The target was a heavy-metal-associated domain-containing protein from Blautia sp.

Target sequence: NKTLVKVTVNVEGMMCGHCEAHVNKAIQAAFGAEDVVSSHENGTTVFSVPEKVDEAKVEEVIKEAGYEFKGITQE

Starting antibody Fv, numbered sequentially along each chain: VH: QVQLVQSGAEVKKPGASVKVSCKASGYTFTKYDVHWVRQAPGQGLEWMGETMTAPGVETYNEKFKGKATMTRDTSTSTAYMELSSLRSEDTAVYYCTIRNRHRLDRDYWGQGTLVTVSS VL: DIVMTQTPLSLSVTPGQPASISCRSSQSLLASNGDTLLEWYLQKPGQSPKLLIYKLSNLASGVPDRFSGSGSGTDFTLKISRVEAEDVGVYYCFQGYDLPSTFGQGTKLEIK

Computed backbone of the complex, before any changes:
């Protein structure tokens, strides 16, 4: 009965659909999330996981992909 | 300086596989995405996909999903593209190319690898 | 897929004269930050392609200033103010805005 955790990451530097796909793939590889949605218009990446993720790891993944980490909310 | 050296030309029969290598030097391999572009004889350029060398994930042009498999080995600074179930239509020159995500004014290309598929 | 359409597909130019190549995209290439994500590549005979212009109008490193790029969100132009013998080859426009990335058909430039 465990409810998924919705993770919202604030990301700067995504400029188009190609950037969104890069971030989606990086998050999927790091956390196993399959329904990652990134929006360059909103500056966000949203995904769901069974348990809260390590926020420092999320920051690392975003920076390694070449974008700026600007915050995170997990609910 | 920055250099991409590709493996040599290959002649294959239909149904076979080929694995093209692209060895990088002169830069930090994990800082660049590696793209693959093909050019059939007398034809234009076609983007096939890319490998993000860190974290090591691939994005394929849907046209080549199932045909191409892109991988890399960070210990040897080498990107690979394997083409399976070769057909005569796969005859082409295959290029690897890189672009720094933050220095957009420069690109580097391998010399190209001719893959010929003939019966 | 974003379709990139070049005109003309072939061009013969007297040395020293200007040349102009058009490219049209099936969708806007205008990114959210105001950049237009349109590139031009040149493939000289027997060579690998090489970047000429990125983000619509910026010259790549080492490209002479007789090359220029301009355009709007869907209509783009590459100009060479004075064509030289070294400019012979096939010119491609390219978009990296959406996946899959796509090239135009190419424009072959020859000296007459």
């Amino acid at each position: 009965n465990k409810t998924l955790v919705k993770v919202t990451v604030n990301v700067e530097g995504m400029m188009c659909g190609h950037c969104e796909a890069h971030v989606n793939k990086a998050i999927q590889a790091a956390f196993g999330a399959e329904d990652v949605v990134s929006s360059h218009e909103n500056g966000t990446t949203v995904f769901s996981v069974p348990e809260k993720v390590d926020e420092a790891k999320v920051e690392e993944v975003i920076k390694e992909a070449g974008y700026e980490f600007k915050g995170i909310t997990q609910e | 300086q920055v250099q991409l050296v590709q493996s040599g030309a290959e002649v294959k029969k239909p149904g076979a596989s080929v694995k093209v290598s692209c060895k990088a030097s002169g830069y930090t391999f994990t800082k660049y995405d590696v793209h693959w572009v093909r050019q059939a004889p007398g034809q234009g350029l076609e983007w096939m996909g890319e490998t993000m060398t860190a974290p090591g994930v691939e994005t394929y042009n849907e046209k080549f999903k199932g045909k191409a498999t892109m991988t890399r080995d960070t210990s040897t600074s080498t990107a690979y593209m394997e083409l399976s179930s070769l057909r005569s239509e796969d005859t082409a020159v295959y290029y690897c190319t890189i672009r720094n995500r933050h220095r957009l004014d420069r690109d580097y290309w391998g010399q190209g690898t001719l893959v010929t598929v003939s019966s | 897929d974003i379709v990139m359409t070049q005109t003309p597909l072939s061009l013969s130019v007297t040395p020293g004269q200007p040349a102009s190549i058009s490219c049209r995209s099936s969708q806007s290439l205008l990114a959210s930050n105001g950049d237009t994500l349109l590139e031009w590549y040149l493939q000289k005979p027997g060579q690998s392609p090489k970047l000429l212009i990125y983000k619509l109008s910026n010259l790549a490193s080492g490209v002479p200033d007789r090359f220029s790029g301009s355009g709007s969100g869907t209509d783009f132009t590459l100009k060479i103010s004075r064509v030289e013998a070294e400019d012979v080859g096939v010119y491609y426009c390219f978009q990296g805005y959406d996946l899959p990335s796509t090239f135009g058909q190419g424009t072959k430039l020859e000296i007459k």

All structures and binding effects described here were computed, and none was measured in a laboratory.

## Round 1: Heavy-chain 55 and 102

The heavy chain received leucine in place of Pro55, which grazed target Ala26 and Ala29, and lysine in place of His102, which had no stable contact. The variant gained predicted affinity and became the reference, the design on which further replacements were made. Leu55 packed against target Ala26, Glu64 and Ala65, while Lys102 found no lasting partner, so added packing was the likelier cause.

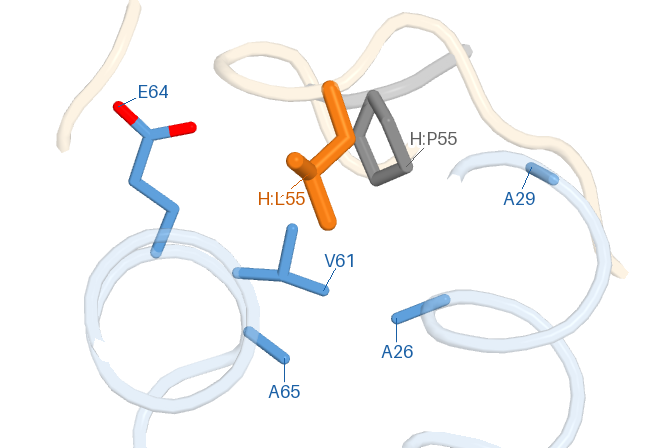
Leucine (orange) in place of heavy-chain Pro55 (gray), with target Ala26, Glu64 and Ala65 (blue). Throughout, dashed lines are the polar contacts of just the one model drawn; the discussion ignores those that don't recur across predictions.

## Round 2: Light-chain 33 and 98

The light chain received aspartate in place of Asn33, which lay against target Met15, and asparagine in place of Asp98, which brushed target Gly17 and His18. Modeling suggested that the binder roughly retained its affinity, and the reference stood. Asp33 still met Met15, and Asn98 hydrogen-bonded to the Gly17 backbone without evident net benefit.

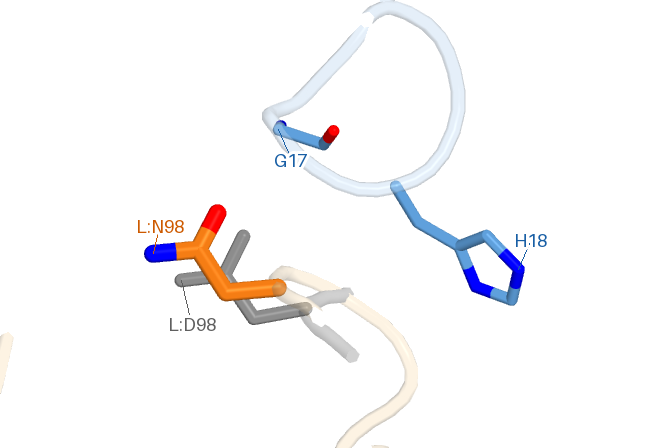
Asparagine in place of light-chain Asp98, with target Gly17 and His18.

## Round 3: Heavy-chain 52 and 57

The heavy chain took asparagine in place of Met52, which rested on target His22, and aspartate in place of Val57, which contacted target Lys25 and Ala29. Following these replacements, predicted binding was far weaker, and both were discarded. The complex could not be modeled reliably, perhaps because this helical surface needed nonpolar partners.

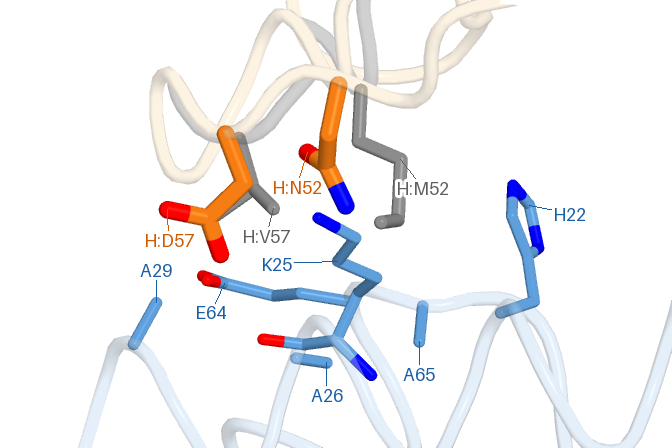
Heavy-chain replacements Asn52 and Asp57, overlaid on the reference pose, with target His22, Lys25 and Ala29.

## Round 4: Heavy-chain 50, light-chain 33

Tyrosine went in place of heavy-chain Glu50, which hydrogen-bonded to target His18 and His22, and phenylalanine in place of light-chain Asn33, beside target Met15. The variant lost predicted affinity and was dropped. Phe33 covered target Gly13 and Met15, but Tyr50 merely packed against the histidines. Losing the carboxylate's hydrogen bonds probably contributed.

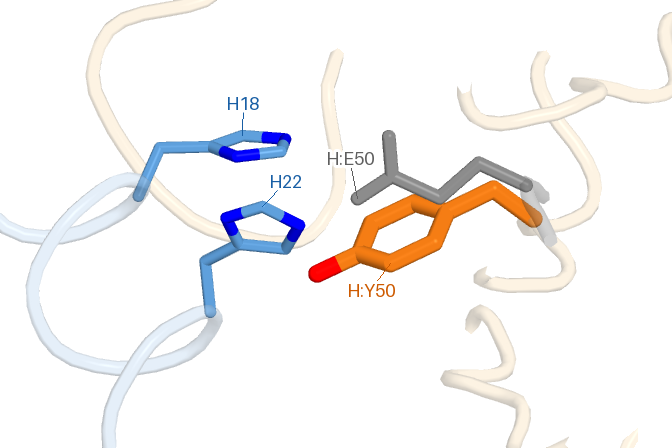
Tyrosine in place of heavy-chain Glu50, with target His18 and His22.

## Round 5: Heavy-chain 59, light-chain 96

Isoleucine went in place of heavy-chain Thr59, which skimmed target Lys25, and serine in place of light-chain Gly96, whose backbone hydrogen-bonded to target His18. Modeling suggested a gain in affinity, making this the reference. Ser96 kept the bond, Ile59 packed against target His22 and Lys25, and heavy-chain Met52 reached target Ala65. Fuller nonpolar coverage of the helices plausibly helped.

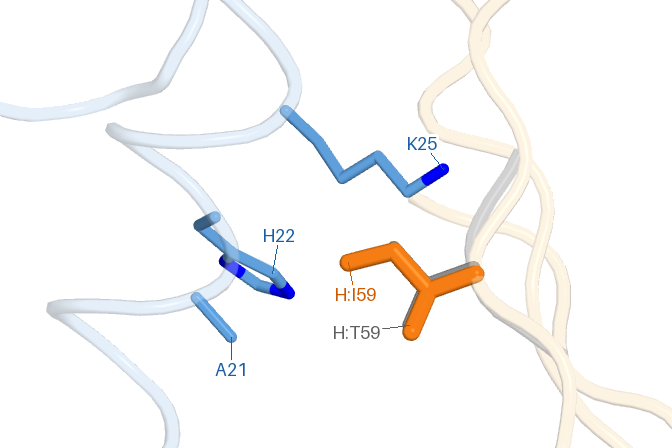
Isoleucine in place of heavy-chain Thr59, with target Ala21, His22 and Lys25.

## Round 6: Light-chain 32 and 96

The light chain took histidine in place of Ser32 and glutamine in place of Ser96; the serines' backbones had hydrogen-bonded to target Met15 and His18, respectively. Afterward, predicted binding was about as strong as before, and the reference stayed. His32 kept its bond and added target His40, while Gln96 traded its bond for packing, so gains and losses may have balanced.

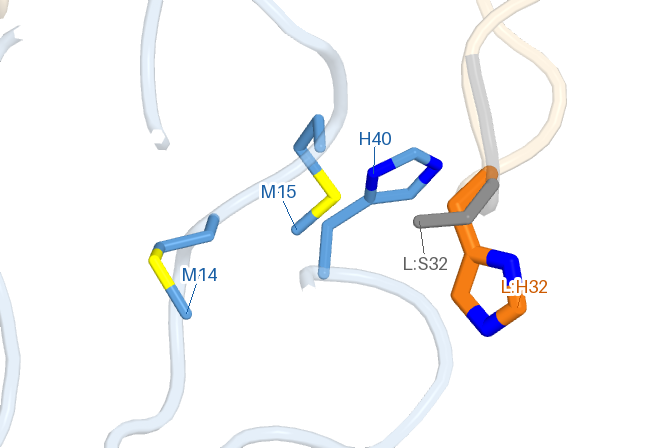
Histidine in place of light-chain Ser32, with target Met15 and His40.

## Round 7: Heavy-chain 55 and 59, light-chain 32

The heavy chain received phenylalanine in place of Leu55 (against target Ala26, Glu64 and Ala65) and threonine in place of Ile59 (against target His22 and Lys25). Alanine replaced light-chain Ser32, backbone-bonded to target Met15. The variant lost predicted affinity and was rejected. Phe55 added target Val61 and Ala32 kept the bond, but Thr59 gave up isoleucine's packing, a likely cost.

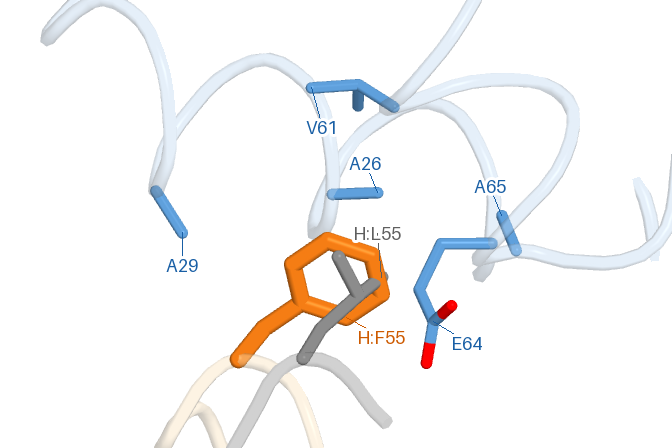
Phenylalanine in place of heavy-chain Leu55, with target Ala26, Val61, Glu64 and Ala65.

## Round 8: Heavy-chain 57, light-chain 98

Leucine went in place of heavy-chain Val57, which contacted target Lys25, and asparagine in place of light-chain Asp98, near target Gly17 and His18. Modeling suggested little change in affinity, so neither was kept. Leu57 added target Ala29 and Asn98 bonded to the Gly17 backbone, but heavy-chain Ile59 lost Lys25, possibly offsetting these gains.

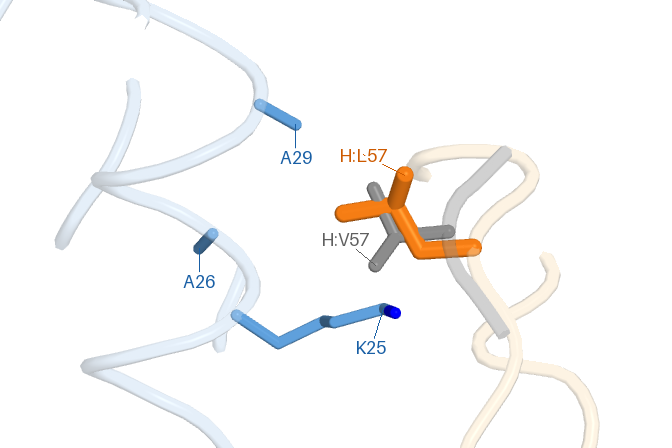
Leucine in place of heavy-chain Val57, with target Lys25 and Ala29.

## Round 9: Heavy-chain 50, light-chain 99

Asparagine went in place of both heavy-chain Glu50, bonded to target His18 and His22, and light-chain Leu99, packed against target His18 and Ala21. Following this, predicted binding was weaker, and the reference remained. Asn50 bonded only to His22, Asn99 scarcely reached the target, and light-chain Ser96 lost its bond. The common thread appeared to be a looser hold on His18.

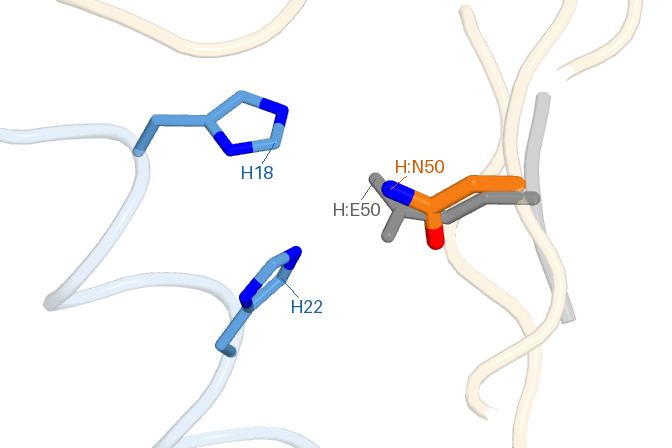
Asparagine in place of heavy-chain Glu50, with target His18 and His22.

## Round 10: Heavy-chain 57 and 58, light-chain 101

The heavy chain took leucine in place of Val57, which rested on target Lys25, and serine in place of Glu58, which grazed it. Leucine also replaced light-chain Ser101, which brushed target His18. The variant gained predicted affinity and became the reference. Leu57 added target Ala29, the Ser58 backbone bonded to Lys25, and Leu101 packed against His18, although light-chain Ser96 lost its bond there. Since Leu57 had brought no gain in round 8, its new companions probably mattered.

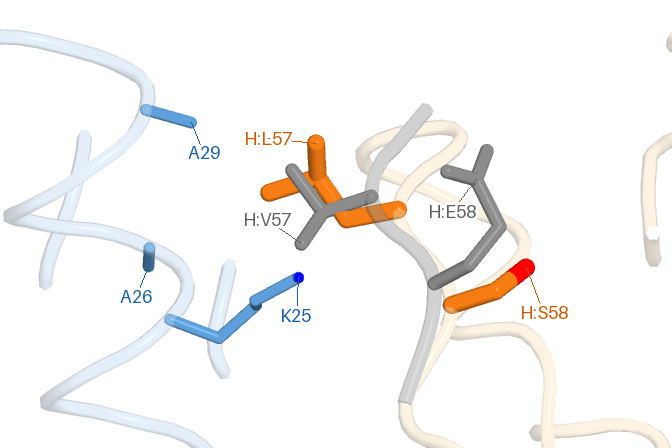
Heavy-chain replacements Leu57 and Ser58, with target Lys25 and Ala29.

## Round 11: Heavy-chain 106, light-chain 98

Phenylalanine went in place of heavy-chain Arg106, which lacked stable contacts, and asparagine in place of light-chain Asp98, which skimmed target Gly17 and His18. Modeling suggested that the binder gained affinity, and both were carried forward. Neither engaged the target more closely, so their own contacts did not explain the gain. Elsewhere, heavy-chain Arg101 reached target Tyr67 and light-chain Ser32 added a bond to the target Met15 backbone, suggesting an indirect effect.

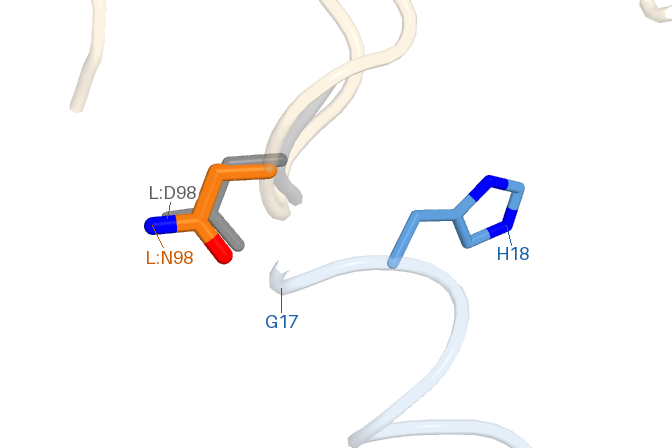
Asparagine in place of light-chain Asp98, with target Gly17 and His18.

## Round 12: Light-chain 31 and 99

The light chain received glutamine in place of Ala31, against target Met15, and tyrosine in place of Leu99, against target His18 and Ala21. Afterward, predicted binding was much weaker, and neither was kept. Gln31 still met Met15, and Tyr99 added hydrogen bonds to target His18 and His22. However, heavy-chain Ser58 and Ile59 each lost a contact, suggesting that the bulky ring disturbed its neighbors.

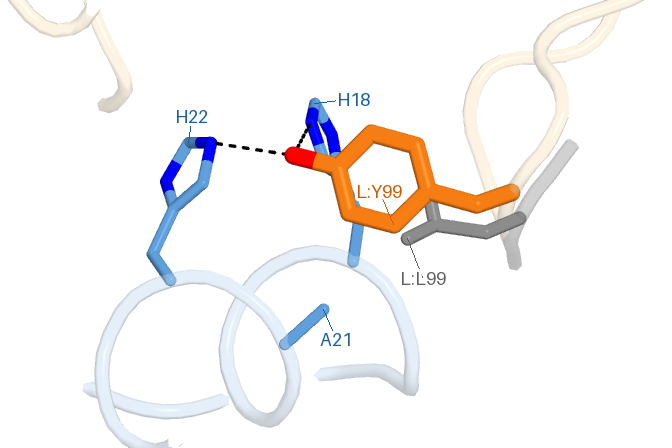
Tyrosine in place of light-chain Leu99, with target His18, Ala21 and His22.

## Round 13: Heavy-chain 57, light-chain 96 and 101

Phenylalanine went in place of heavy-chain Leu57, which covered target Lys25 and Ala29. The light chain took threonine in place of Ser96, which grazed target Cys16 and His18, and serine in place of Leu101, packed against His18. The variant lost much predicted affinity and was discarded. Thr96 made a backbone bond to His18, but Ser101 hardly reached it, Phe57 exchanged Ala29 for target Ala26, and heavy-chain Ser58 lost its bond. Undoing the contacts of round 10 was the probable cause.

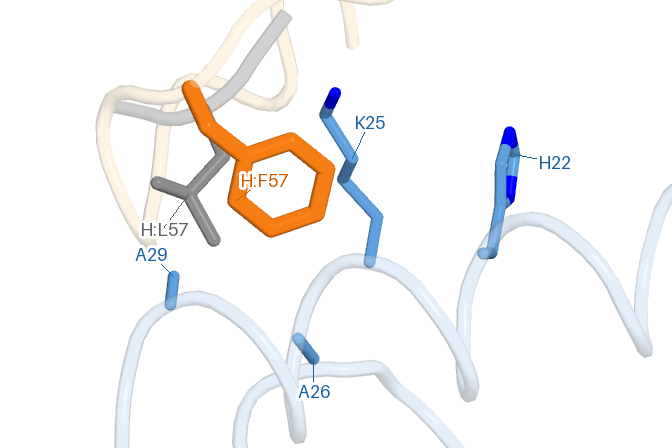
Phenylalanine in place of heavy-chain Leu57, with target Lys25, Ala26 and Ala29.

## Round 14: Heavy-chain 55, light-chain 96

Valine went in place of heavy-chain Leu55, against target Glu64 and Ala65, and arginine in place of light-chain Ser96, near target Cys16 and His18. Modeling suggested a large loss of affinity, and the reference stood. Val55 only brushed Glu64, heavy-chain Met52 lost Ala65, and Arg96 gained nothing. Valine was probably too short, though arginine's bulk and charge may also have hurt.

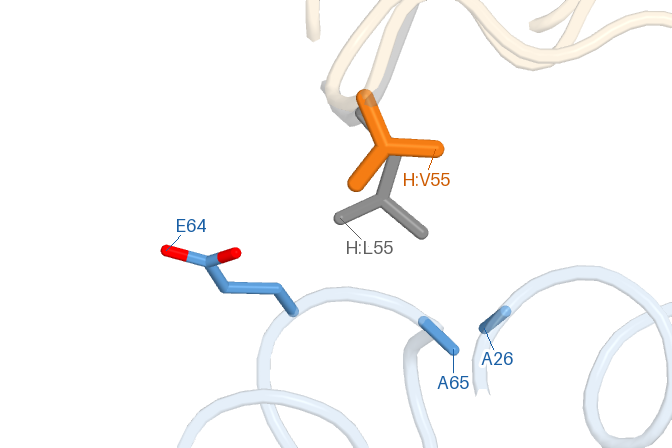
Valine in place of heavy-chain Leu55, with target Glu64 and Ala65.

## Round 15: Heavy-chain 101, light-chain 32

Aspartate went in place of heavy-chain Arg101, which bonded to target His22 and the Ala65 backbone and lay against target Tyr67. Valine replaced light-chain Ser32, doubly hydrogen-bonded to target Met15. Following these replacements, predicted binding weakened, and both were dropped. Val32 traded one bond for packing against target Met15 and His40. Asp101 held no contact, presumably lacking arginine's reach and hydrogen-bond donors.

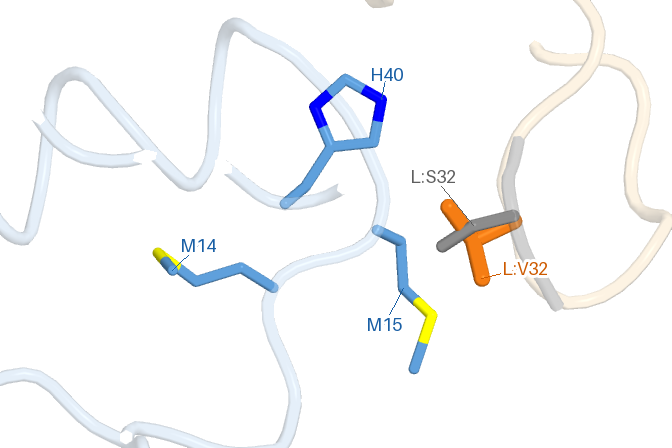
Valine in place of light-chain Ser32, with target Met15 and His40.

## Round 16: Light-chain 31 and 98

The light chain took arginine in place of Ala31, against target Met15, and glycine in place of Asn98, near target Gly17 and His18. The variant lost predicted affinity and was set aside. Arg31 still met Met15 and Gly98 grazed His18, but light-chain Ser32 lost its side-chain bond to Met15. Crowding by arginine or flexibility from glycine might have been responsible.

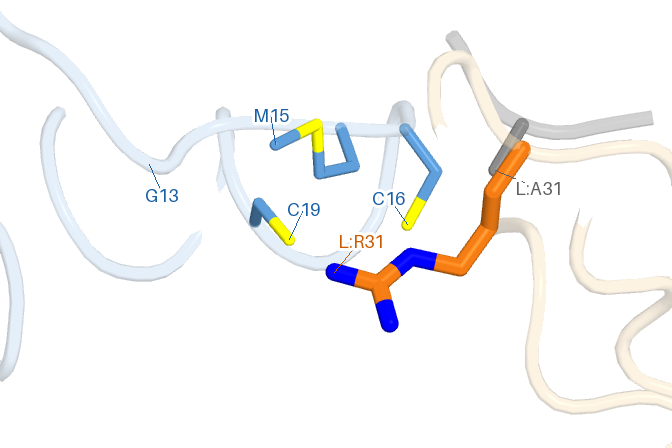
Arginine in place of light-chain Ala31, with target Met15 and Cys16.

## Round 17: Heavy-chain 52, light-chain 97 and 99

Tyrosine went in place of heavy-chain Met52, which bridged target His22 and Ala65. The light chain received histidine in place of Tyr97 (against target Cys16, backbone-bonded to Gly17 and His18) and serine in place of Leu99 (against target His18 and Ala21). Modeling suggested that the binder lost affinity, and the reference was retained. His97 preserved its predecessor's contacts, but Tyr52 lost Ala65 and Ser99 made only glancing contact, pointing to reduced packing.

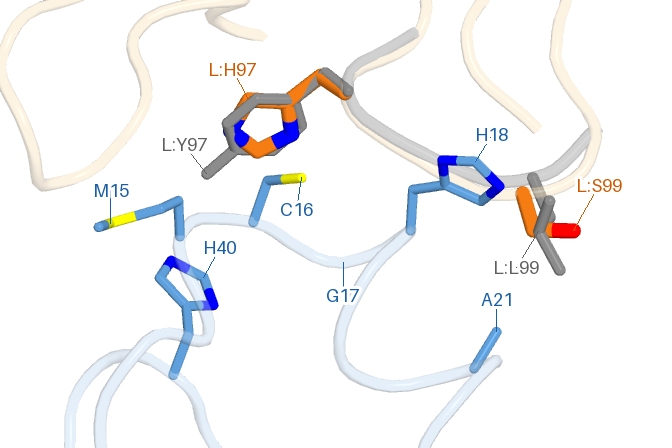
Light-chain replacements His97 and Ser99, with target Cys16, Gly17, His18 and Ala21.

## The final design

The best design came from round 11 and was predicted to bind far more strongly than the starting antibody, through a confidently modeled interface.

Final sequence: VH: QVQLVQSGAEVKKPGASVKVSCKASGYTFTKYDVHWVRQAPGQGLEWMGETMTALGLSIYNEKFKGKATMTRDTSTSTAYMELSSLRSEDTAVYYCTIRNRKRLDFDYWGQGTLVTVSS VL: DIVMTQTPLSLSVTPGQPASISCRSSQSLLASNGDTLLEWYLQKPGQSPKLLIYKLSNLASGVPDRFSGSGSGTDFTLKISRVEAEDVGVYYCFQSYNLPLTFGQGTKLEIK

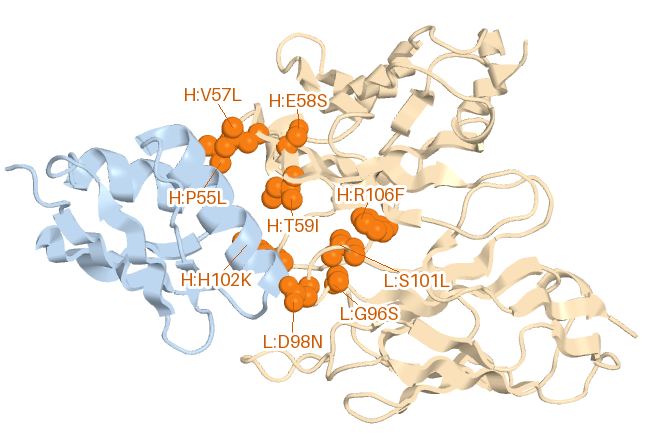
The final complex, with the target pale blue, the binder pale orange and side chains changed from the start as orange spheres.

The predictions favored long polar side chains at the target's histidines: heavy-chain Glu50 bonding to His18 and His22, and heavy-chain Arg101 linking His22 to target Ala65 and Tyr67. Along the helices, they favored medium-sized nonpolar residues, namely heavy-chain Met52, Leu55, Leu57 and Ile59 and light-chain Leu99 and Leu101. The target stretch from Met15 to His18 was held by the backbones of light-chain Ser32 and Tyr97, whose bonds survived side-chain changes, with a small residue preferred at light-chain 31.

The models disfavored shortening the histidine partners and making the nonpolar positions smaller, polar or aromatic, even when new contacts appeared. Because replacements were always tested in combination, these preferences for individual positions remained inferences.